Researcher: The target is a regulatory GntR family protein from Streptomyces: MPENKYDRPAHLKAIRMPGATTRNVARAREEFVRHIREGLADKRYTFGDILPTVTELRAQYAVPEDEIDSAIRELRTGGLLQLHDEYRDTYFLDPGADHHVKPEEREDLAQRVRKLEALCHDLAARVEALEGRAGWPGEARRRND

The starting antibody Fv, numbered sequentially along each chain, is: VH: QVQLQESGPGLVAPSQSLSITCTVSGFSLTSNNINWVRQPPGKGLEWLGMILSDGETYYNSALKSRLSISKDNSKSQVFLKMNSLHTDDTARYYCARIYKDSLDYWGQGTTVTVSS VL: DIVLTQSPASLSASVGETVTITCRASGNIDNVLAWYQQKQGKSPQLLVYYASNLADGVPSRFSGSGSGTQYSLKINSLQPDDFGSYYCQHSSLTVTFGGGTKLEIK

In silico complex, binder last:
């Protein structure tokens, strides 16, 4: 089976990279690799974050394709990136040993969490309203009839 | 819990081949890279090579002609093969995982002695 | 190819002292440097990654520093358990180690 045969689903978005601050190719490559390493060390990036495509990185850092390919290989050998096994040109940040979650699995979980948070918010508002009515004038106004 | 454990032959004759198995648990070989490192008695650490999650391999250039690293993802095993052994290949052999450019987990190592 | 040179090759110190071990790279390694401790007869253990980040469970008396081609591992308030060998390591497409520093407690 050919690797990375399918296009990445549109809802799985790449992180935004800052781009290079220099026109020197070697230094621009170093900036790219340093940014990823620092972002993981500083926890600005986390597992499942997807890199821009090679074409996008070439444009953002103004370096040749072979330099980006080489930089990606360096990040892969260091254990920072994985190549997605089903999606074309898709590299994502490695979660490390503790667990491994693909970007799509992380996004599915995040959508479920957001849905649950919205339901919890709605339920809390409804409970607050009911507690207000239960502690509101109905109990304080006792009627004898 | 992350663990790596090496298993090797112990004693091997010169000119023969060495085969060592690294068995891992607590993480998947489809998502992690494994490195091989050796240490001759009383000496420092020498990197031998690595196999990436997708099966791509990299080797120490001085040893490349004699080394082969492969794996079986379903068995959680990585294999090191070294041909044409010399007595200088006597060492403790380790497998280790790399993450963030660092070898964060190591096996206990297995000693291989190359002697006639 | 990057060559890492550690100094000193061996070092003796007393419990409670502060020691510093250095690692010099043959070219800029941009803080991609790890430190390992290896006690006699045991596997190496990661102490520091990316020059200055302590690995989980490593006591705060260990610290790494440096940039460019020069890096240091500092051990404050040396304990008996700190006896052993220390290695620096750089990673790129391949991995290389320094020659090691043997720390002996007086």
């Amino acid at each position: 089976m050919p690797e990375n045969k399918y296009d990445r689903p549109a809802h799985l978005k790449a992180i935004r990279m800052p781009g290079a601050t220099t026109r020197n190719v070697a230094r621009a490559r170093e900036e790219f690799v340093r940014h990823i390493r620092e972002g993981l060390a500083d926890k600005r990036y986390t597992f499942g974050d997807i890199l821009p495509t090679v074409t996008e990185l070439r444009a953002q850092y103004a370096v040749p394709e072979d330099e980006i390919d080489s930089a990606i290989r360096e990040l892969r050998t260091g254990g920072l990136l994985q190549l997605h096994d089903e999606y074309r040109d898709t590299y994502f940040l490695d979660p490390g040993a503790d667990h491994h979650v693909k970007p799509e699995e992380r996004e599915d979980l995040a959508q479920r969490v957001r849905k649950l948070e919205a339901l919890c918010h709605d339920l809390a508002a409804r409970v607050e309203a009911l507690e207000g009515r239960a502690g509101w004038p109905g109990e304080a106004r006792r009627r004898n009839d | 819990q992350v663990q790596l454990q090496e298993s090797g032959p112990g004693l091997v004759a010169p000119s023969q081949s060495l085969s060592i198995t690294c068995t891992v648990s607590g993480f998947s070989l489809t998502s992690n890279n494994i490195n091989w490192v050796r240490q001759p008695p009383g000496k420092g650490l020498e990197w031998l090579g690595m196999i990436l999650s997708d099966g791509e391999t990299y080797y120490n250039s001085a040893l490349k002609s004699r080394l082969s690293i492969s794996k079986d993802n379903s068995k959680s095993q990585v294999f090191l093969k070294m041909n044409s052994l010399h007595t200088d290949d006597t060492a403790r052999y380790y497998c280790a995982r790399i993450y963030k450019d660092s070898l964060d987990y190591w096996g206990q190592g297995t000693t291989v002695t190359v002697s006639s | 190819d990057i060559v890492l040179t550690q100094s000193p090759a061996s070092l003796s110190a007393s419990v409670g002292e502060t020691v510093t071990i250095t690692c010099r790279a043959s070219g800029n390694i941009d803080n991609v440097l790890a430190w390992y401790q290896q006690k006699q007869g045991k596997s190496p253990q990661l102490l520091v990654y990316y020059a200055s980040n302590l690995a989980d469970g490593v006591p705060s008396r260990f610290s790494g520093s440096g940039s460019g081609t020069q890096y240091s591992l500092k051990i404050n308030s040396l304990q008996p358990d700190d006896f052993g060998s220390y290695y620096c390591q750089h990673s790129s497409l391949t991995v290389t180690f320094g020659g090691g520093t043997k720390l002996e407690i007086k």

Modeller: All structures and binding changes here are computed predictions, unconfirmed by measurement.

Researcher: Would H:S31H and H:D54P in the heavy chain, with L:S91R in the light, be expected to raise or lower binding?

Modeller: Lower it sharply, most likely, so the starting design remains the current lead. The H:Ser31 backbone hydrogen-bonds to target Gln82, H:Asp54 forms a salt bridge with target Arg76, and L:Ser91 grazes target Arg37. The candidate cannot be placed reliably, so its contacts are unknown. Proline removes a negative charge and arginine adds a positive one near Arg37; either could hurt.

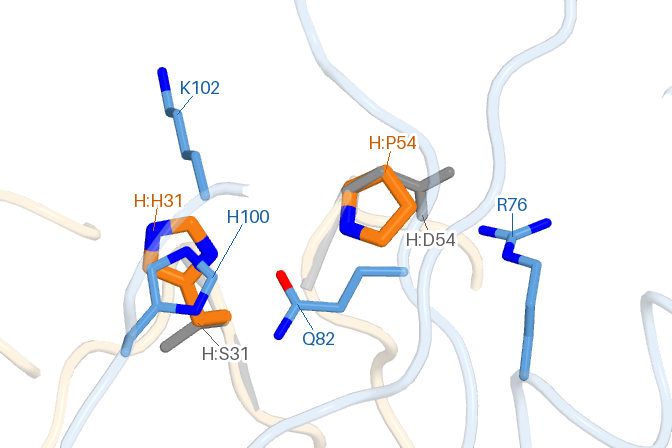
H:D54P and H:S31H overlaid on the earlier pose near target Arg76, Gln82 and His100, with old side chains gray, new ones orange and target residues blue. These views use one predicted model apiece and draw its polar contacts as dashes; only those that persist from model to model count as bonds in the text.

Researcher: Is L:V32Y something I'd regret ordering, binding-wise?

Modeller: No, predicted binding improves, and this becomes the current lead. Tyrosine lies against target Arg37, as valine does. The pose shifts, with H:Thr30 taking over the bond to target Gln82 and H:Tyr99 gaining a hydrogen bond to target Asp94. An aromatic ring suits arginine's flat charged group, but the benefit may also come from that repositioning.

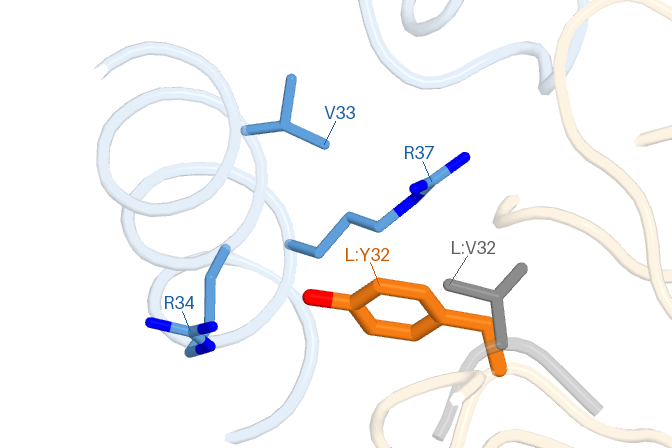
L:V32Y beside target Val33, Arg34 and Arg37.

Researcher: Should the combination of H:T30H, H:K100N and H:D101S be avoided?

Modeller: Yes, modelled binding drops steeply. H:His30 loses the bond to target Gln82. H:Asn100 and H:Ser101 keep their backbone bonds to target Gly78, but serine offers target Arg37 only a hydrogen bond where aspartate makes a salt bridge. The missing charge is a plausible cause, though the pose also moves and the substitutions cannot be separated.

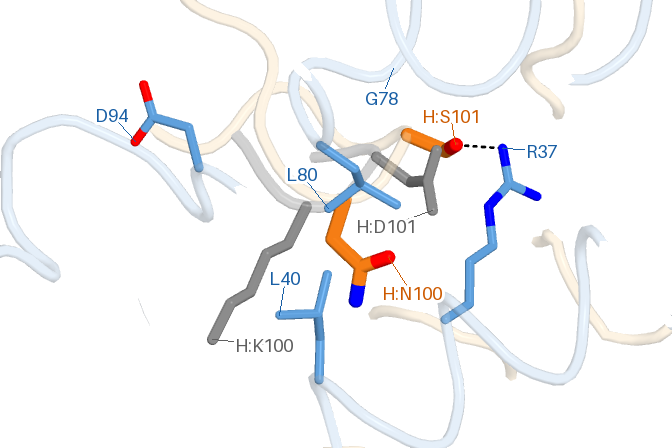
H:K100N and H:D101S near target Arg37, Gly78 and Leu80.

Researcher: Would H:K100L alone raise or lower binding?

Modeller: Raise it, most likely, and it is carried forward. Leucine keeps the backbone bond to target Gly78 and adds packing against target Leu40 and Leu80. That hydrophobic patch probably suits it better than a charged lysine.

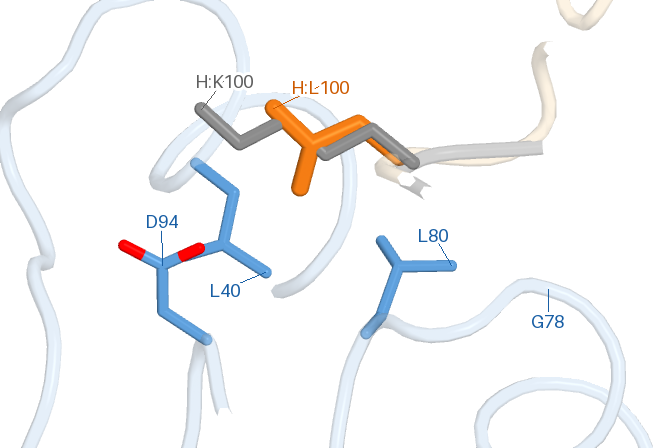
H:K100L with target Leu40, Gly78 and Leu80.

Researcher: Would I regret ordering H:S102A, L:Y32V and L:S91D together?

Modeller: No, predicted binding improves, and all three enter the current lead, undoing the earlier tyrosine. L:Val32 still meets target Arg37 but gives up Val33 and Arg34, while L:Tyr50 gains packing against Arg37. H:Ala102, like serine, makes no stable contact, and L:Asp91 still only brushes target Arg37 and Gly78. An acid near arginine may help, but the contacts do not clearly explain the gain.

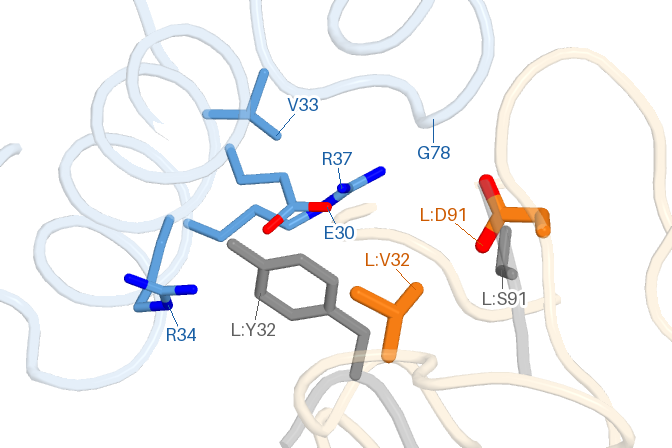
L:Y32V and L:S91D near target Val33, Arg34, Arg37 and Gly78.

Researcher: Should L:S92T be avoided?

Modeller: Not necessarily; it is predicted to be neutral, and serine stays. Threonine retains the backbone bond to target Thr77 but loses packing against target Glu74, which seems to matter little.

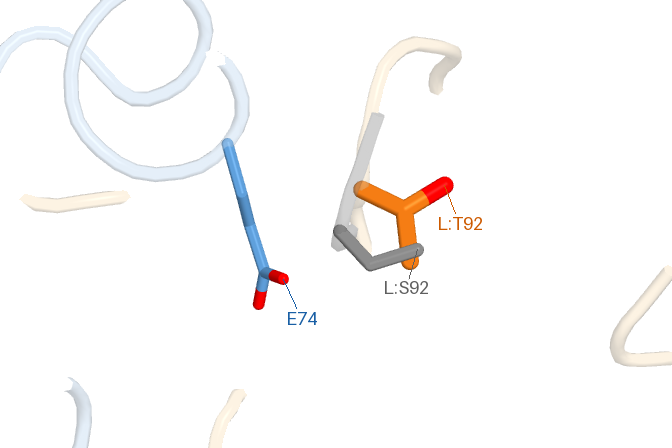
L:S92T beside target Glu74.

Researcher: Would H:Y58F be expected to raise or lower binding?

Modeller: Neither; it would likely leave binding about the same, so tyrosine stays. Both rings rest against target Arg73 and Thr77, suggesting the hydroxyl is dispensable.

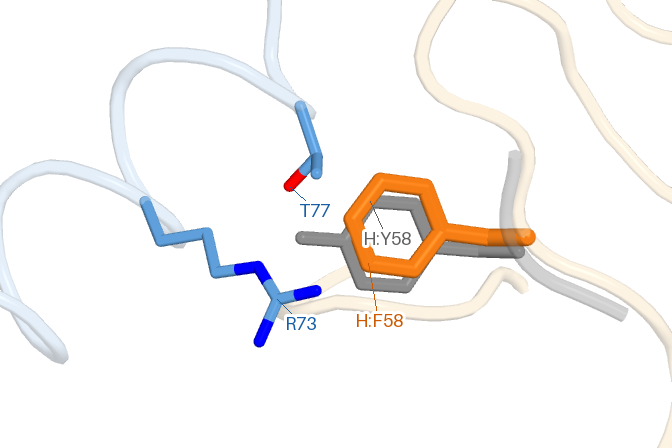
H:Y58F with target Arg73 and Thr77.

Researcher: Is H:D101T a substitution I'd regret?

Modeller: Probably; computed binding gets much worse. Threonine preserves the backbone bond to target Gly78 but loses the salt bridge to target Arg37. A new bridge between H:Arg97 and target Asp98 does not compensate. Together with the earlier serine candidate, this suggests the position needs its negative charge.

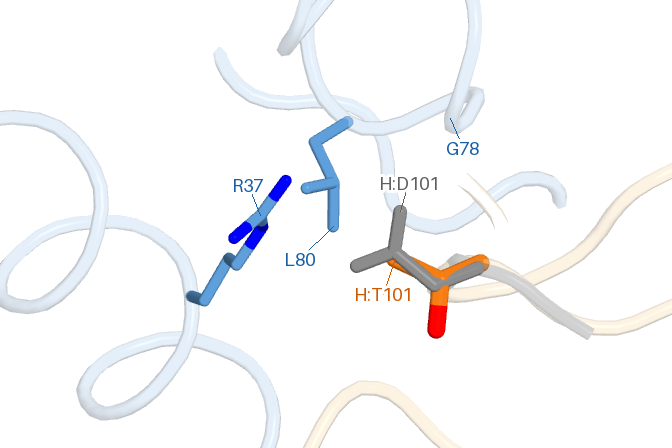
H:D101T near target Arg37, Gly78 and Leu80.

Researcher: Should I avoid H:E56S?

Modeller: Yes, predicted binding falls sharply. H:Glu56 pairs with target Arg76, alongside H:Asp54, and serine cannot supply that charge. Weaker attraction to this basic region is a reasonable inference, but the candidate has no dependable pose to inspect.

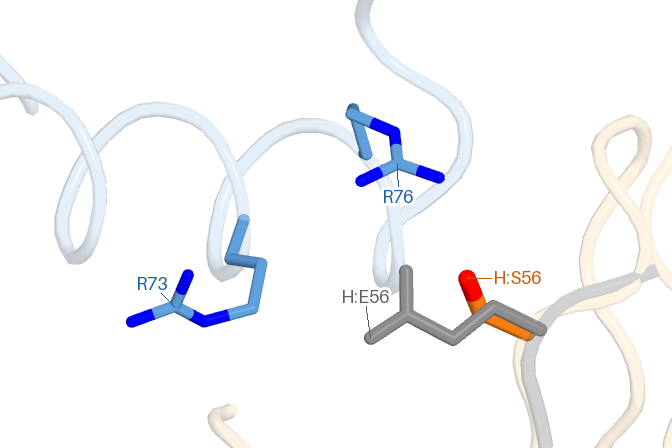
H:E56S overlaid on the earlier pose near target Arg73 and Arg76.

Researcher: Relative to the current lead, would H:E56D, H:Y99L and L:Y50E raise or lower binding?

Modeller: Lower it greatly, most likely, and the new contacts are uncertain. Aspartate shortens the reach toward target Arg76. Leucine lacks the ring and hydroxyl of H:Tyr99, which bonds to target Asp94 and lies along Gly96 and Ala97. L:Glu50 puts an acid where tyrosine meets target Arg37, Glu38 and Ala41, risking repulsion from Glu38. Any of these could contribute.

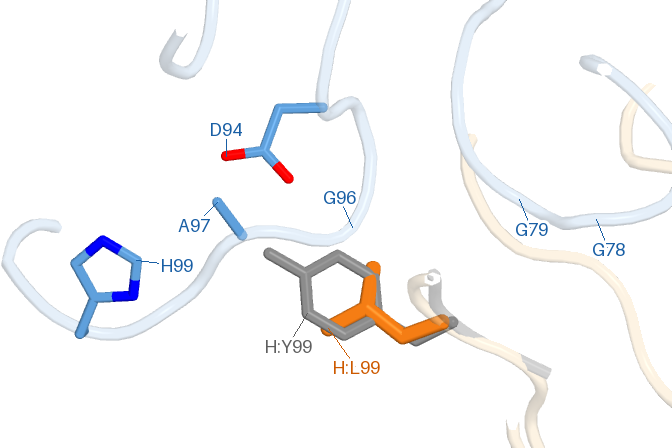
H:Y99L overlaid on the earlier pose near target Asp94, Gly96 and Ala97.

Researcher: Would I regret ordering H:L100F?

Modeller: Probably; modelled binding gets worse. Phenylalanine keeps leucine's contacts and also reaches target Arg37 and Ala41, but neighbouring H:Tyr99 loses its hold on target Asp94. The larger ring may unsettle the loop, so touching more of the target need not help.

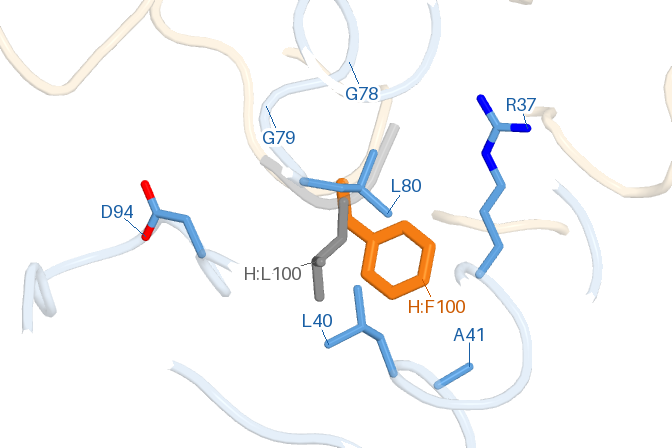
H:L100F among target Arg37, Leu40, Ala41, Leu80 and Asp94.

Researcher: Should a candidate with H:L52Y, H:I98Q and H:Y99N be avoided?

Modeller: Yes, expected binding drops heavily. In the current lead, H:Leu52 covers target Arg76 and Thr77, H:Ile98 sits against target Gly78, and H:Tyr99 engages the target's Asp94 loop. Changing their shapes and adding polarity may disrupt that fit, but no trustworthy pose emerges to show how.

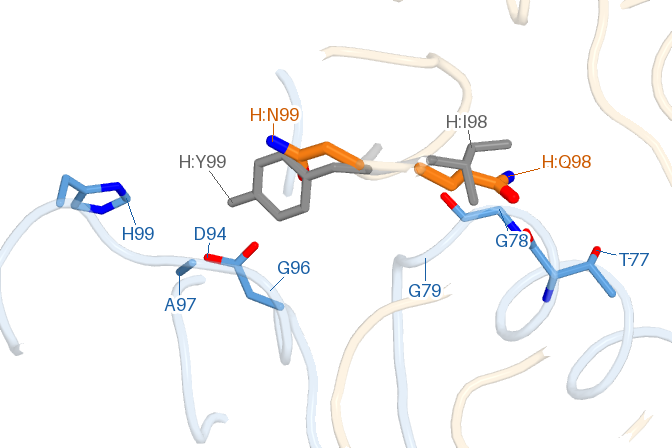
H:I98Q and H:Y99N overlaid on the earlier pose near target Gly78, Asp94 and Gly96.

Researcher: Would H:S28N raise or lower binding?

Modeller: Neither, most likely, so it is not adopted. Neither serine nor asparagine steadily touches the target here. Some light-chain packing against target Arg34 and Glu74 disappears without evident cost.

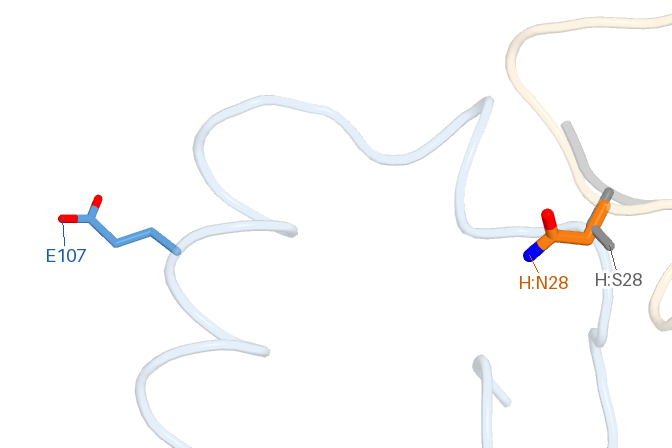
H:S28N with target Glu107.

Researcher: Are H:G26F, H:M50V and H:I98S an order I'd regret?

Modeller: Probably; predicted binding weakens. H:Phe26, like glycine, has no lasting contact. H:Val50 loses methionine's packing against target Thr77, and H:Ser98 only skims target Gly78, where isoleucine fits closely. H:Tyr99 also lets go of target Asp94. The smaller side chains may leave gaps, though neither is tested alone.

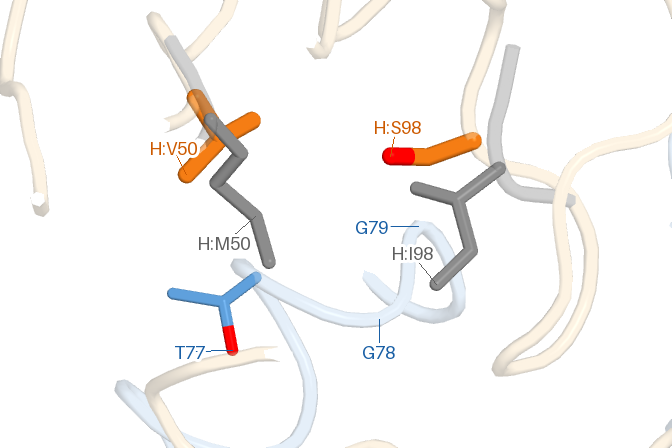
H:M50V and H:I98S near target Thr77, Gly78 and Gly79.

Researcher: Should I avoid combining H:N32I, L:V32Y and L:Y50F?

Modeller: Yes, computed binding drops a long way. H:Ile32 loses a marginal contact with target Gly96. L:Tyr32 adds packing against target Val33 and a hydrogen bond to Arg37, while L:Phe50 leaves target Arg37 and Glu38, keeping only Ala41. Heavy-chain hydrogen bonds also rearrange. L:V32Y alone is favorable in the starting design, so its companions or the changed background may be responsible.

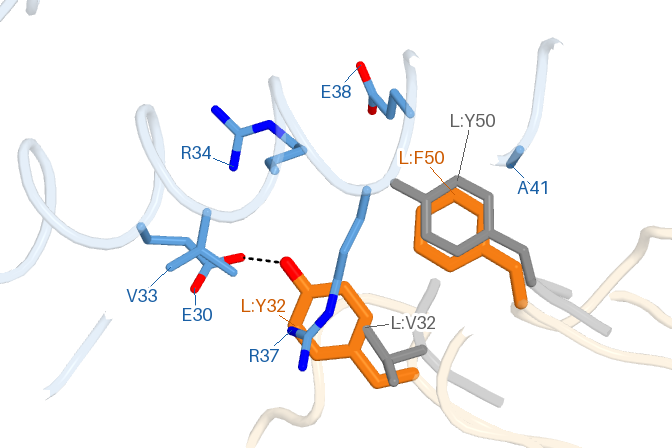
L:V32Y and L:Y50F near target Val33, Arg37, Glu38 and Ala41.

Researcher: Would H:F27L, H:L52A and H:L100I be expected to raise or lower binding?

Modeller: Neither; it would likely stay about level, and the current lead stands. H:Leu27, like phenylalanine, makes no steady contact. H:Ala52 gives up packing against target Arg76 and Thr77, and H:Ile100 keeps target Leu40 and Gly78 but loses Leu80. Even the bridge from H:Glu56 to target Arg76 goes, so that pairing alone may not explain H:E56S. The contacts do not reveal why these losses are tolerated.

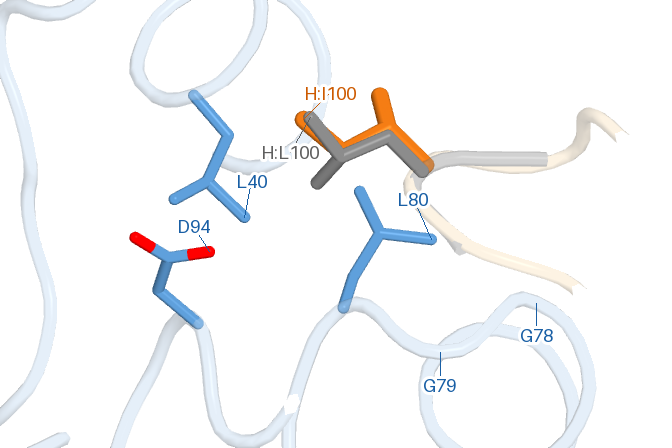
H:L100I with target Leu40, Gly78 and Leu80.

Researcher: Is L:D30E something I'd regret ordering?

Modeller: Not really; predicted binding is essentially unchanged, and aspartate stays. Glutamate keeps the salt bridge to target Arg34, though it loses packing there and approaches the like charge of target Glu30. Either acid appears to serve.

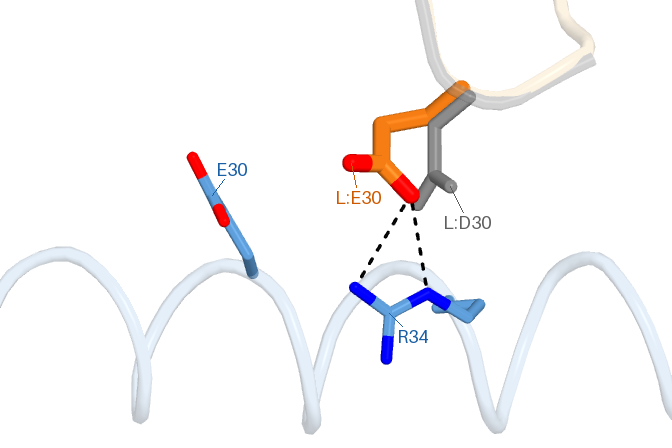
L:D30E near target Glu30 and Arg34.

Researcher: Which design comes out best overall?

Modeller: The one carrying H:K100L, H:S102A and L:S91D, with a confidently modelled interface and far better predicted binding than the start: VH: QVQLQESGPGLVAPSQSLSITCTVSGFSLTSNNINWVRQPPGKGLEWLGMILSDGETYYNSALKSRLSISKDNSKSQVFLKMNSLHTDDTARYYCARIYLDALDYWGQGTTVTVSS VL: DIVLTQSPASLSASVGETVTITCRASGNIDNVLAWYQQKQGKSPQLLVYYASNLADGVPSRFSGSGSGTQYSLKINSLQPDDFGSYYCQHDSLTVTFGGGTKLEIK

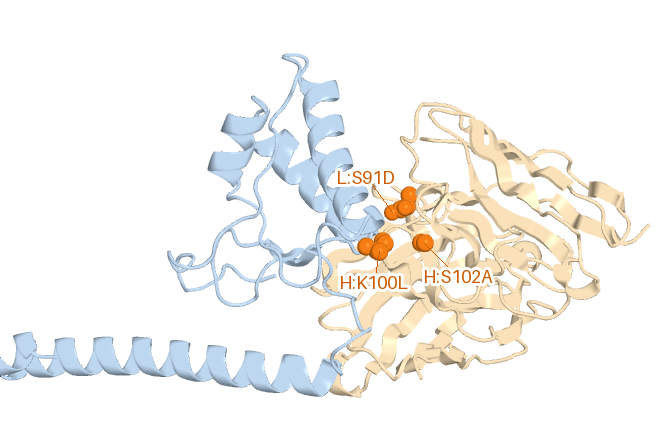
The final complex, with the target pale blue, the binder pale orange and side chains differing from the start as orange spheres.

Researcher: What does this target want from a binder?

Modeller: The predictions favor acids facing its arginines: H:Asp101 at Arg37, H:Glu56 and H:Asp54 at Arg76, and L:Asp30 or glutamate at Arg34. Single substitutions support H:Asp101 and H:Glu56 most directly. They also favor a medium aliphatic side chain, H:Leu100, against target Leu40 and Leu80, with the loop's backbone bonded to target Gly78.

Less directly, they support keeping H:Tyr99 at target Asp94, hydrophobic H:Met50 and H:Ile98 at target Thr77 and Gly78, and L:Tyr50 along the target's Arg37 helix. H:Ala102 and L:Asp91 have support only as part of a combination. They argue against neutralizing H:Asp101 or H:Glu56, enlarging H:Leu100 to phenylalanine, or making the central packing residues more polar.